Side chains of a minibinder against holo-[acyl-carrier-protein] synthase

An arginine projects from a helix of the target, holo-[acyl-carrier-protein] synthase, offering a 69-residue minibinder both a charged tip and a long hydrocarbon stem. The site also includes more arginines, nonpolar helix faces and a strand edge. Every structure and binding outcome here is computed, and none is measured.

Target sequence: MITGIGVDIVDLARFDRAITRTPKLVPRLFAESERDLPLHSLAARFAAKEAVIKALGRADVVRAIDIEVVSDEHGNPSLHLHGAVAELAAQRGIRHWHLTMTHDAGVACAFVVAETEDAR

Starting binder: GKDRIKARIEKAIKVDEDGEPYPRYTIYIYWTKTPGDDIFMETFVGKNAYKRAKKAAKKIVKELNESQQ

A model of the two together, with the target as the first chain:
């Protein structure tokens, strides 16, 4: 059963200016595994973090770094949640996260679906 | 002058699954020379959420301004 959906769009030029002006934003917002990626990949992952927040709805505290996007051996993205975000997802019985990301026309976009078990 | 980092806290009234309203506080940072280039940092709900958001915003702004050259 789907319990949440989130979408977010990030302006690439605006995001580039932010991390160029303040490079310390990158380690503040991104897990170590994410930090060496190109601009469009970082922007898409930031959109994914915001999309997760929207899909969760009522979450006490959500830090962007606690929402990690990991690529598998085939390049498919998946979500690895940490800290309070992971605990909240578990409490709500969320068993599956679905993520897709794209970039085009000067923006990056992420779309997220959260699912529980049907027996809930 | 220098391009300073500041924070704003956005209050939004959200509605939970039972239809009950609750406030959510979100910290955005921005740069004084281009304030429209804001960036989401953290969001807070629940007990003392605004107070916690204010404290976090102050710390974030201090850390980021100290790191700028």
């Amino acid at each position: 059963m789907i319990t949440g959906i989130g979408v977010d769009i990030v302006d690439l030029a605006r995001f580039d200016r932010a991390i160029t002006r303040t490079p310390k934003l990158v380690p503040r917002l991104f897990a170590e595994s994410e930090r060496d990626l190109p601009l469009h990949s970082l922007a898409a992952r930031f959109a994914a973090k915001e999309a997760v927040i929207k899909a969760l709805g009522r979450a006490d505290v959500v830090r962007a770094i606690d929402i990690e996007v990991v690529s598998d051996e085939h390049g498919n993205p998946s979500l690895h949640l940490h800290g309070a975000v992971a605990e909240l997802a578990a409490q709500r019985g969320i068993r599956h996260w679905h993520l897709t990301m794209t970039h085009d026309a000067g923006v990056a976009c992420a779309f997220v679906v959260a699912e529980t078990e049907d027996a809930r | 002058g220098k391009d300073r980092i500041k924070a704003r806290i956005e209050k939004a009234i959200k509605v939970d699954e039972d239809g009950e309203p609750y406030p959510r506080y979100t910290i955005y940072i921005y740069w004084t020379k281009t304030p429209g280039d804001d960036i989401f940092m953290e969001t807070f709900v629940g007990k003392n959420a605004y107070k916690r958001a204010k404290k976090a915003a102050k710390k974030i702004v201090k850390e980021l301004n100290e790191s700028q050259q």

Each trial changes binder residues in the reference, the best design so far, which is initially the starting binder. Changes carry forward only when a trial becomes the new reference.

Trial 1. What do the loop changes I5Q, W31Q and V45K do?

Result: Predicted affinity falls sharply. In the reference, W31 lies against target A18, R21, T22 and L25 and hydrogen-bonds to T22, while I5 touches target T22 and V45 meets target A59 and D60. The variant cannot be placed reliably. Losing the broad indole ring is a plausible cause, but it is not isolated.

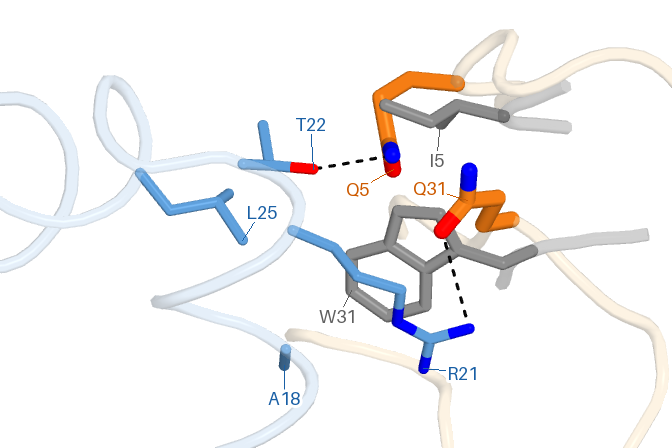
I5Q and W31Q near target A18, R21, T22 and L25, with old side chains gray, new ones orange and target residues blue. Here and below, any dashes link polar atoms that lie close in one sampled model; a bond that most other predictions lack is treated as absent in the text.

Trial 2. How do I5V in a loop and T43V in the third strand fare?

Result: The variant is expected to be a stronger binder and becomes the reference. V5 still touches target T22, and V43 keeps the backbone hydrogen bond to target V62 without threonine's packing there. These contacts do not explain the gain.

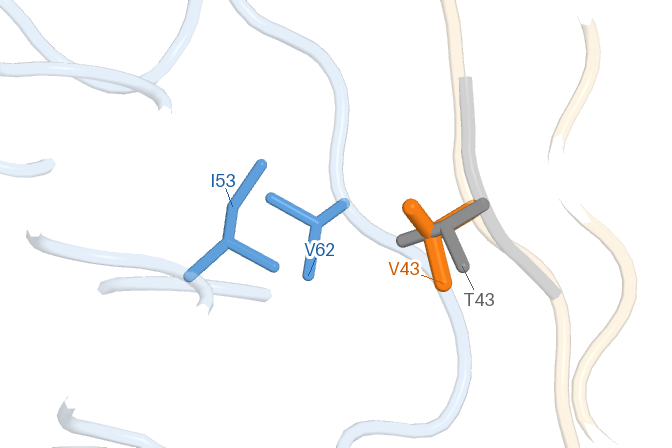
T43V near target I53 and V62.

Trial 3. What follows from I29L in the second strand, together with V45M?

Result: Predicted affinity is lower. I29 rests against target L25, which leucine only grazes. M45 keeps the backbone bond to target D60 but shifts its packing toward G57 and R58. Either altered fit could be responsible.

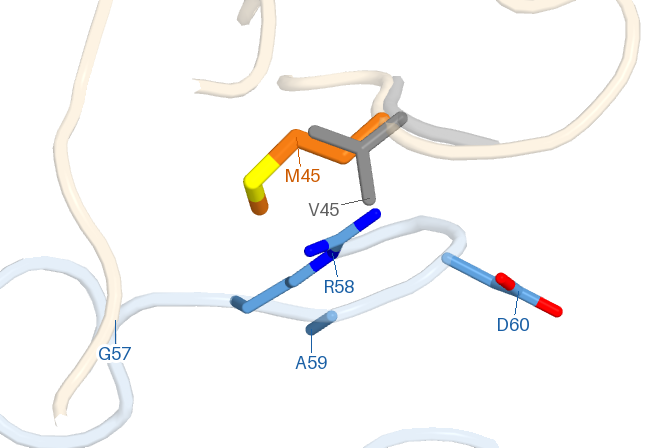
V45M beside target G57, R58, A59 and D60.

Trial 4. What does F40L, in the third strand, do alone?

Result: Predicted affinity rises, and L40 carries forward. Phenylalanine presses against target F46, E50, I53 and A64, whereas leucine only brushes target L29, F46, E50 and I53. Binder V43 gains a backbone bond to target V61, so a smaller side chain may let the strand settle better.

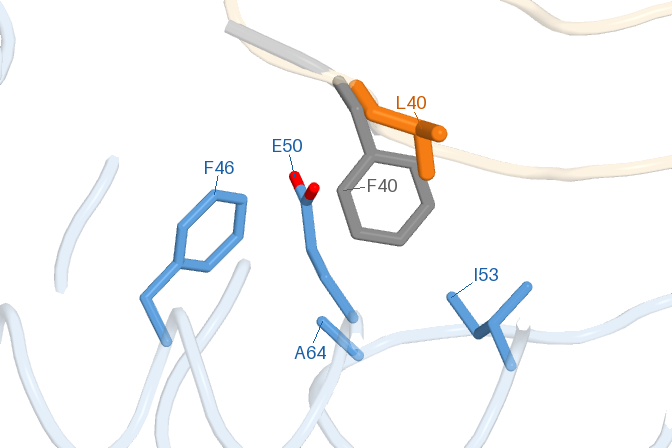
F40L among target F46, E50, I53 and A64.

Trial 5. What happens with D38E in a loop and F44I in the third strand?

Result: This is expected to be a much weaker binder. D38 has a salt bridge and a backbone hydrogen bond with target R14, which the longer glutamate hardly contacts despite its equal charge. I44 also loses most of the ring's contact with target V61.

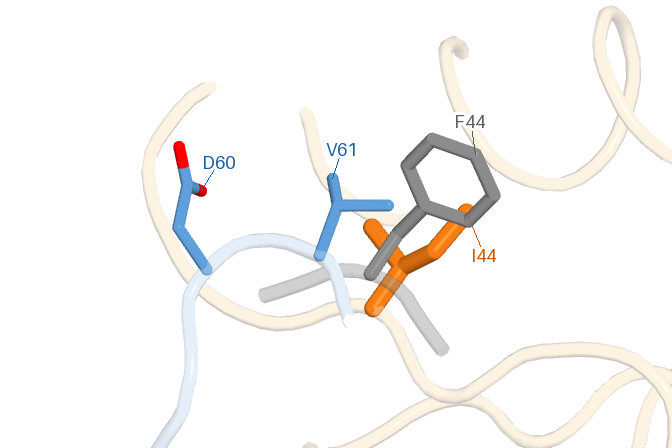
F44I beside target D60 and V61.

Trial 6. How does D38T paired with V45K compare?

Result: Predicted affinity is far lower, and no dependable bound arrangement emerges. Threonine cannot replace the salt bridge to target R14, and lysine puts a positive charge near target R58. Either might be costly.

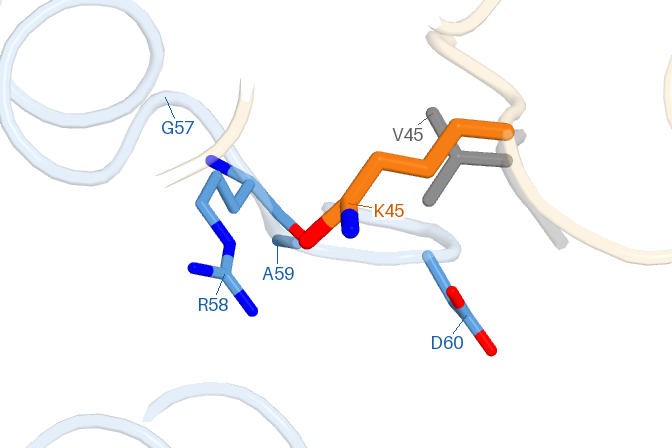
V45K near target G57, R58, A59 and D60.

Trial 7. What is the effect of I29A with the loop change D37I?

Result: Predicted affinity falls steeply, leaving the binder's placement uncertain. In the reference, D37 forms salt bridges with target R17 and R21, and I29 covers target L25. Removing the charge and shortening the nonpolar side chain probably undermines these contacts.

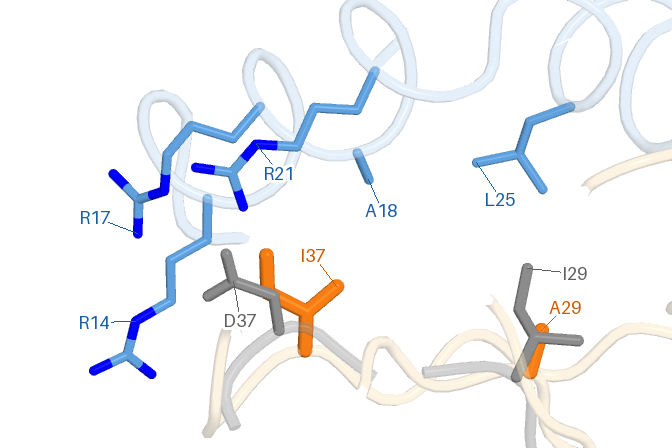
D37I and I29A with target R14, R17, A18, R21 and L25.

Trial 8. What do M41Q in the third strand and V45S do together?

Result: Predicted affinity is higher, making this the reference. Q41 trades methionine's packing against target L25, R28 and L29 for a hydrogen bond to R28. S45 pairs its backbone with those of target A59 and D60, and binder E17 gains a salt bridge to target R92. A small residue at 45 may ease backbone pairing, though neither change is tested alone.

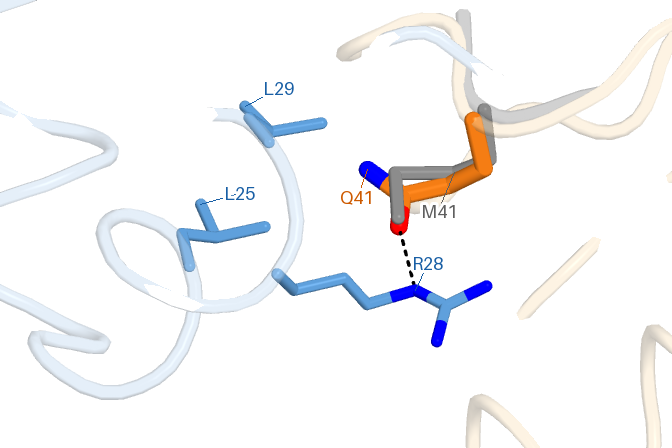
M41Q beside target L25, R28 and L29.

Trial 9. How do the loop changes E17D and D37N fare?

Result: The design is expected to be a far weaker binder. D17 retains the salt bridge to target R92. Neutral N37 bonds to the backbone of target R14 but loses the bridges to target R17 and R21, and binder D38 loses its bridge to R14. Lost charge pairing in this loop is the likely cause.

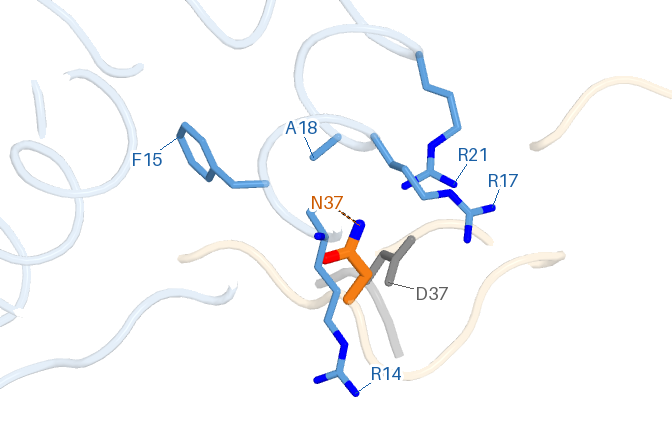
D37N near target R14, R17 and R21.

Trial 10. What comes of D16L in the first strand and T34N in a loop?

Result: Predicted affinity falls a long way. N34 preserves threonine's hydrogen bond and packing with target R21. L16 touches target R58 but cannot keep the salt bridge, and binder Y22 loses its bond to that arginine's backbone. This suggests the damage lies around R58.

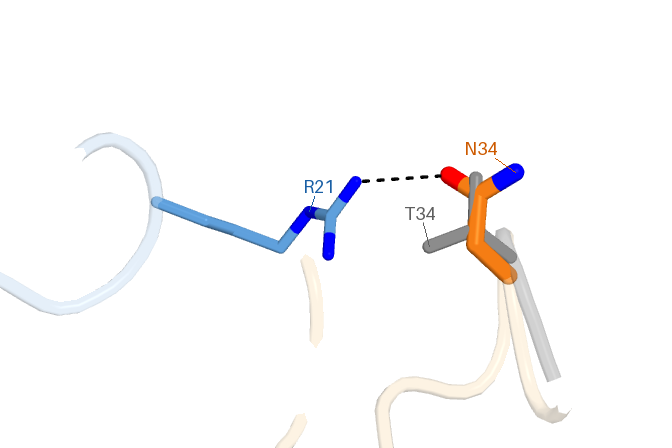
T34N beside target R21.

Trial 11. What happens when I29V, Q41M and F44Y are combined?

Result: Predicted affinity rises, and all three enter the reference. M41 gives up the hydrogen bond to target R28 and again nestles against L25, R28 and L29. Y44 keeps a ring on target V61, while V29 only skims target L25. Restored nonpolar packing may help, but its share is unknown.

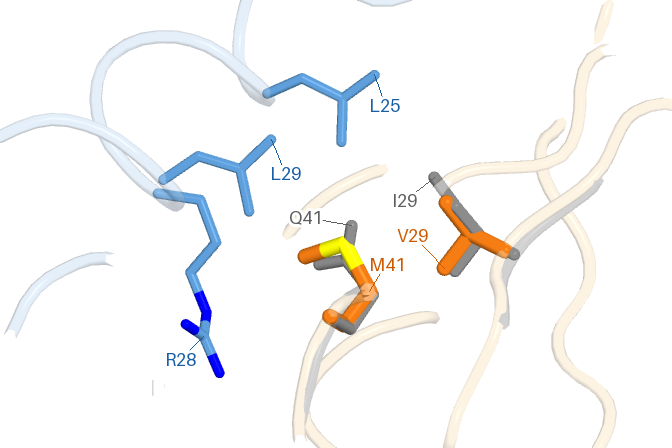
Q41M and I29V near target L25, R28 and L29.

Trial 12. What do D38N and M41Q do to this reference?

Result: Predicted affinity is much lower, with no trustworthy model of the complex. Glutamine replaces the methionine lying against target L25, R28 and L29, and asparagine removes a charge near target R14, which D38 now contacts only lightly. Since M41Q is part of the gain in trial 8, D38N is more suspect, although the background differs.

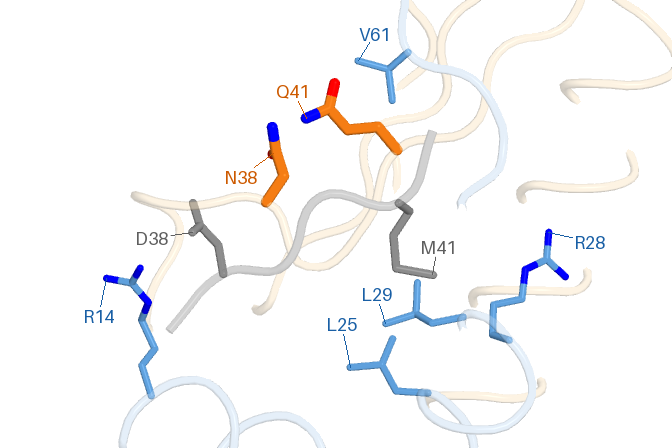
M41Q and D38N with target R14, L25, R28 and L29.

Trial 13. What follows from V5S with the helix change E63D?

Result: Predicted affinity is about the same, so the reference stays. S5 turns a faint contact with target T22 into a hydrogen bond. The shorter D63 loses glutamate's salt bridge to target R28 and its backbone bond to target K24. The effects may cancel.

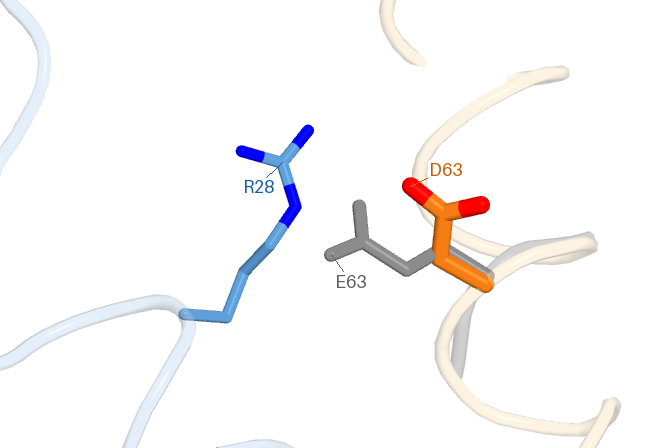
E63D beside target R28.

Trial 14. How does the binder respond to D3N in a loop and L40P?

Result: Predicted affinity is essentially unchanged, and neither change is kept. N3 loses the salt bridge to target R21, while P40 sits against target F46 and E50 more closely than leucine does. Proline often disrupts strands, yet seems tolerated here.

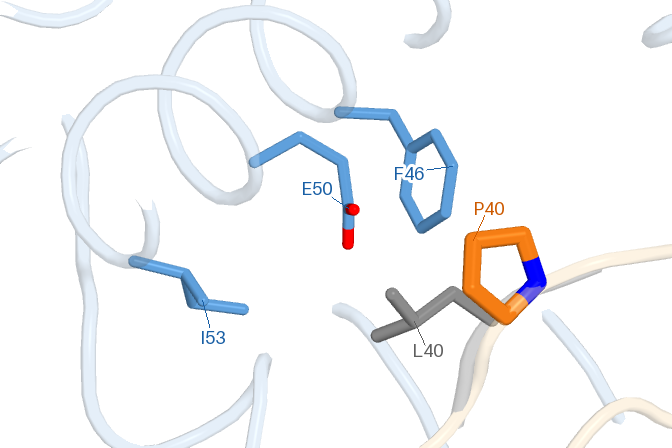
L40P near target F46, E50 and I53.

Trial 15. What do S45Y and Q68L, near the binder's end, do?

Result: The variant is expected to be a weaker binder. Y45 spreads over target G57, R58 and A59 but loses the backbone bond to A59. L68 makes fuller contact with target R21 than glutamine does. As with V45M, bulk at 45 accompanies a loss, perhaps because it crowds the backbones.

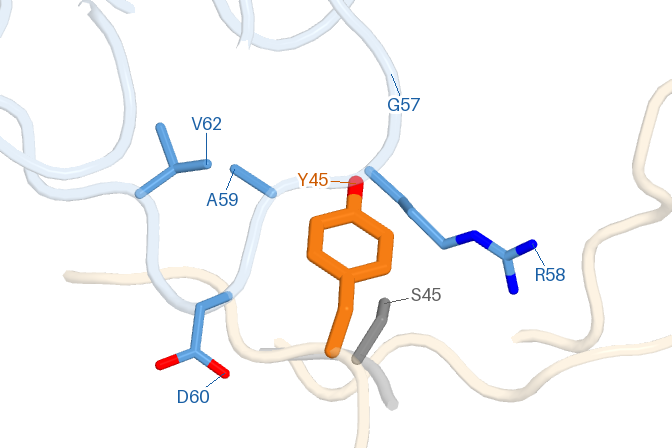
S45Y beside target G57, R58, A59 and D60.

Trial 16. What is the effect of L64K alone, in the binder's helix?

Result: Predicted affinity falls sharply. Lysine keeps leucine's contacts with target T22, K24 and L25 but brings its positive charge close to target R28. Repulsion, along with the cost of placing a charge on a nonpolar patch, is the likely reason.

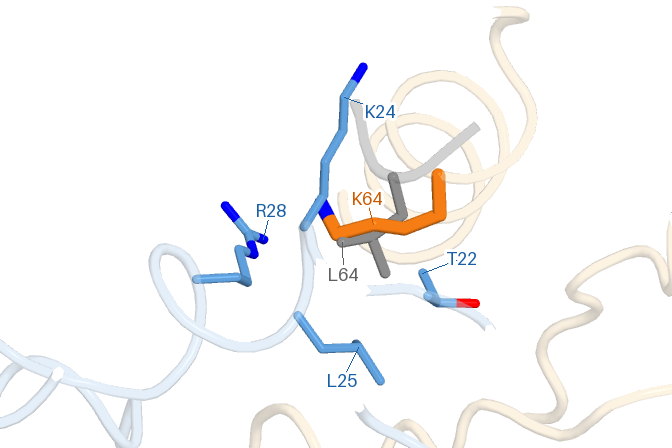
L64K among target T22, K24, L25 and R28.

Trial 17. How do D3A, E42M in the third strand and R52Q in the helix fare?

Result: Predicted affinity is lower. A3 still touches target R21 and M42 still touches target R63, but the salt bridges to target R21, R28 and R63 from these positions vanish. Q52 loses the bond to the backbone of target D60. The cost cannot be assigned to one change.

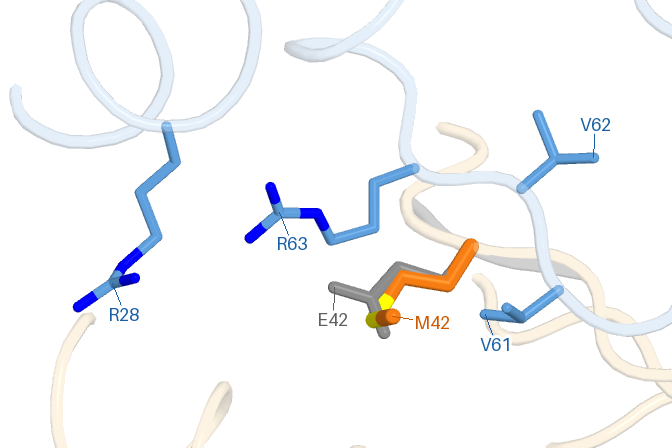
E42M near target R28, V61, V62 and R63.

Trial 18. What happens with the loop changes G36D, S45K and N48D?

Result: This is expected to be a much weaker binder. D36 gains a backbone bond to target R14, and position 48 has no lasting target contact either way. K45 trades backbone pairing with target A59 for contacts with R58, while binder D16 loses its salt bridge to that arginine. Lysine may be disturbing the network around R58.

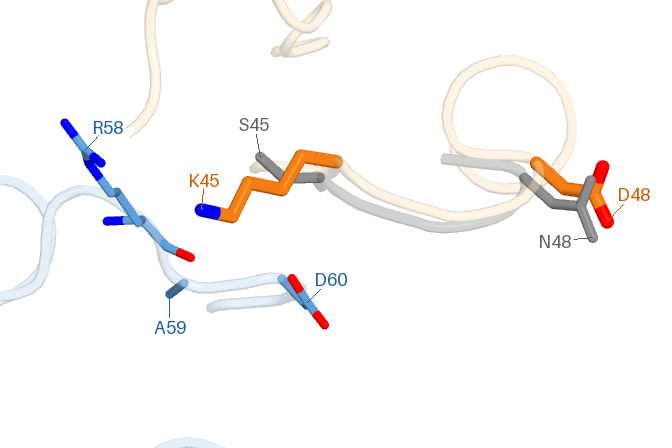
S45K and N48D with target R58, A59 and D60.

Trial 19. What do K6L and V15I, both in the first strand, do?

Result: Predicted affinity holds about level, and the reference stays. Neither position makes lasting contact with the target before or after, which fits the outcome.

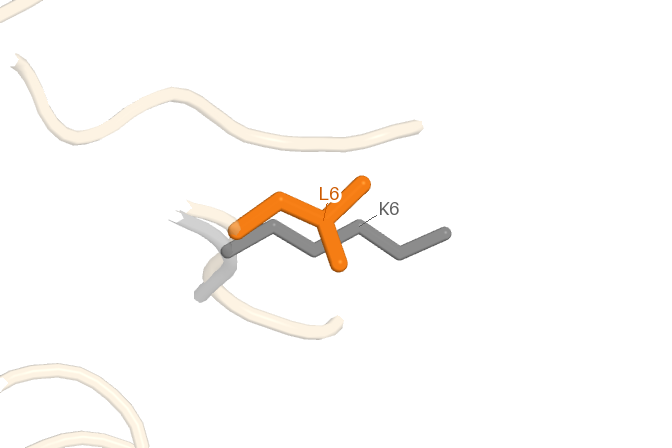
K6L, with no target residue close enough to be drawn.

The best design is the reference from trial 11, whose predicted affinity is far higher than the starting binder's. It carries I5V, I29V, F40L, T43V, F44Y and V45S.

Final binder: GKDRVKARIEKAIKVDEDGEPYPRYTIYVYWTKTPGDDILMEVYSGKNAYKRAKKAAKKIVKELNESQQ

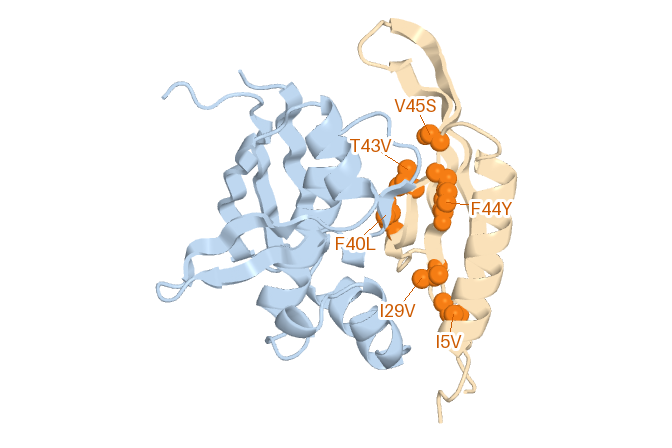
The final complex, with the target pale blue, the binder pale orange and side chains that differ from the start as orange spheres.

The predictions favor a binder that meets this target's arginines with acidic side chains: D37 for target R17 and R21, D16 for target R58, E42 for target R28 and R63, and aspartate at 38 near target R14. They also favor nonpolar cover for the target's helices from binder W31, I39, M41 and L64, with leucine preferred to phenylalanine at 40. Along the target's strand edge, they favor backbone pairing through binder V43 and a small residue such as serine at 45, with an aromatic ring at 44 against target V61.

The predictions disfavor lysine at binder position 64, lysine or other bulky residues at 45, and replacing the aspartates at 16, 37 or 38. Only F40L and L64K are tested alone, so the other preferences are inferences from modelled contacts and combined changes.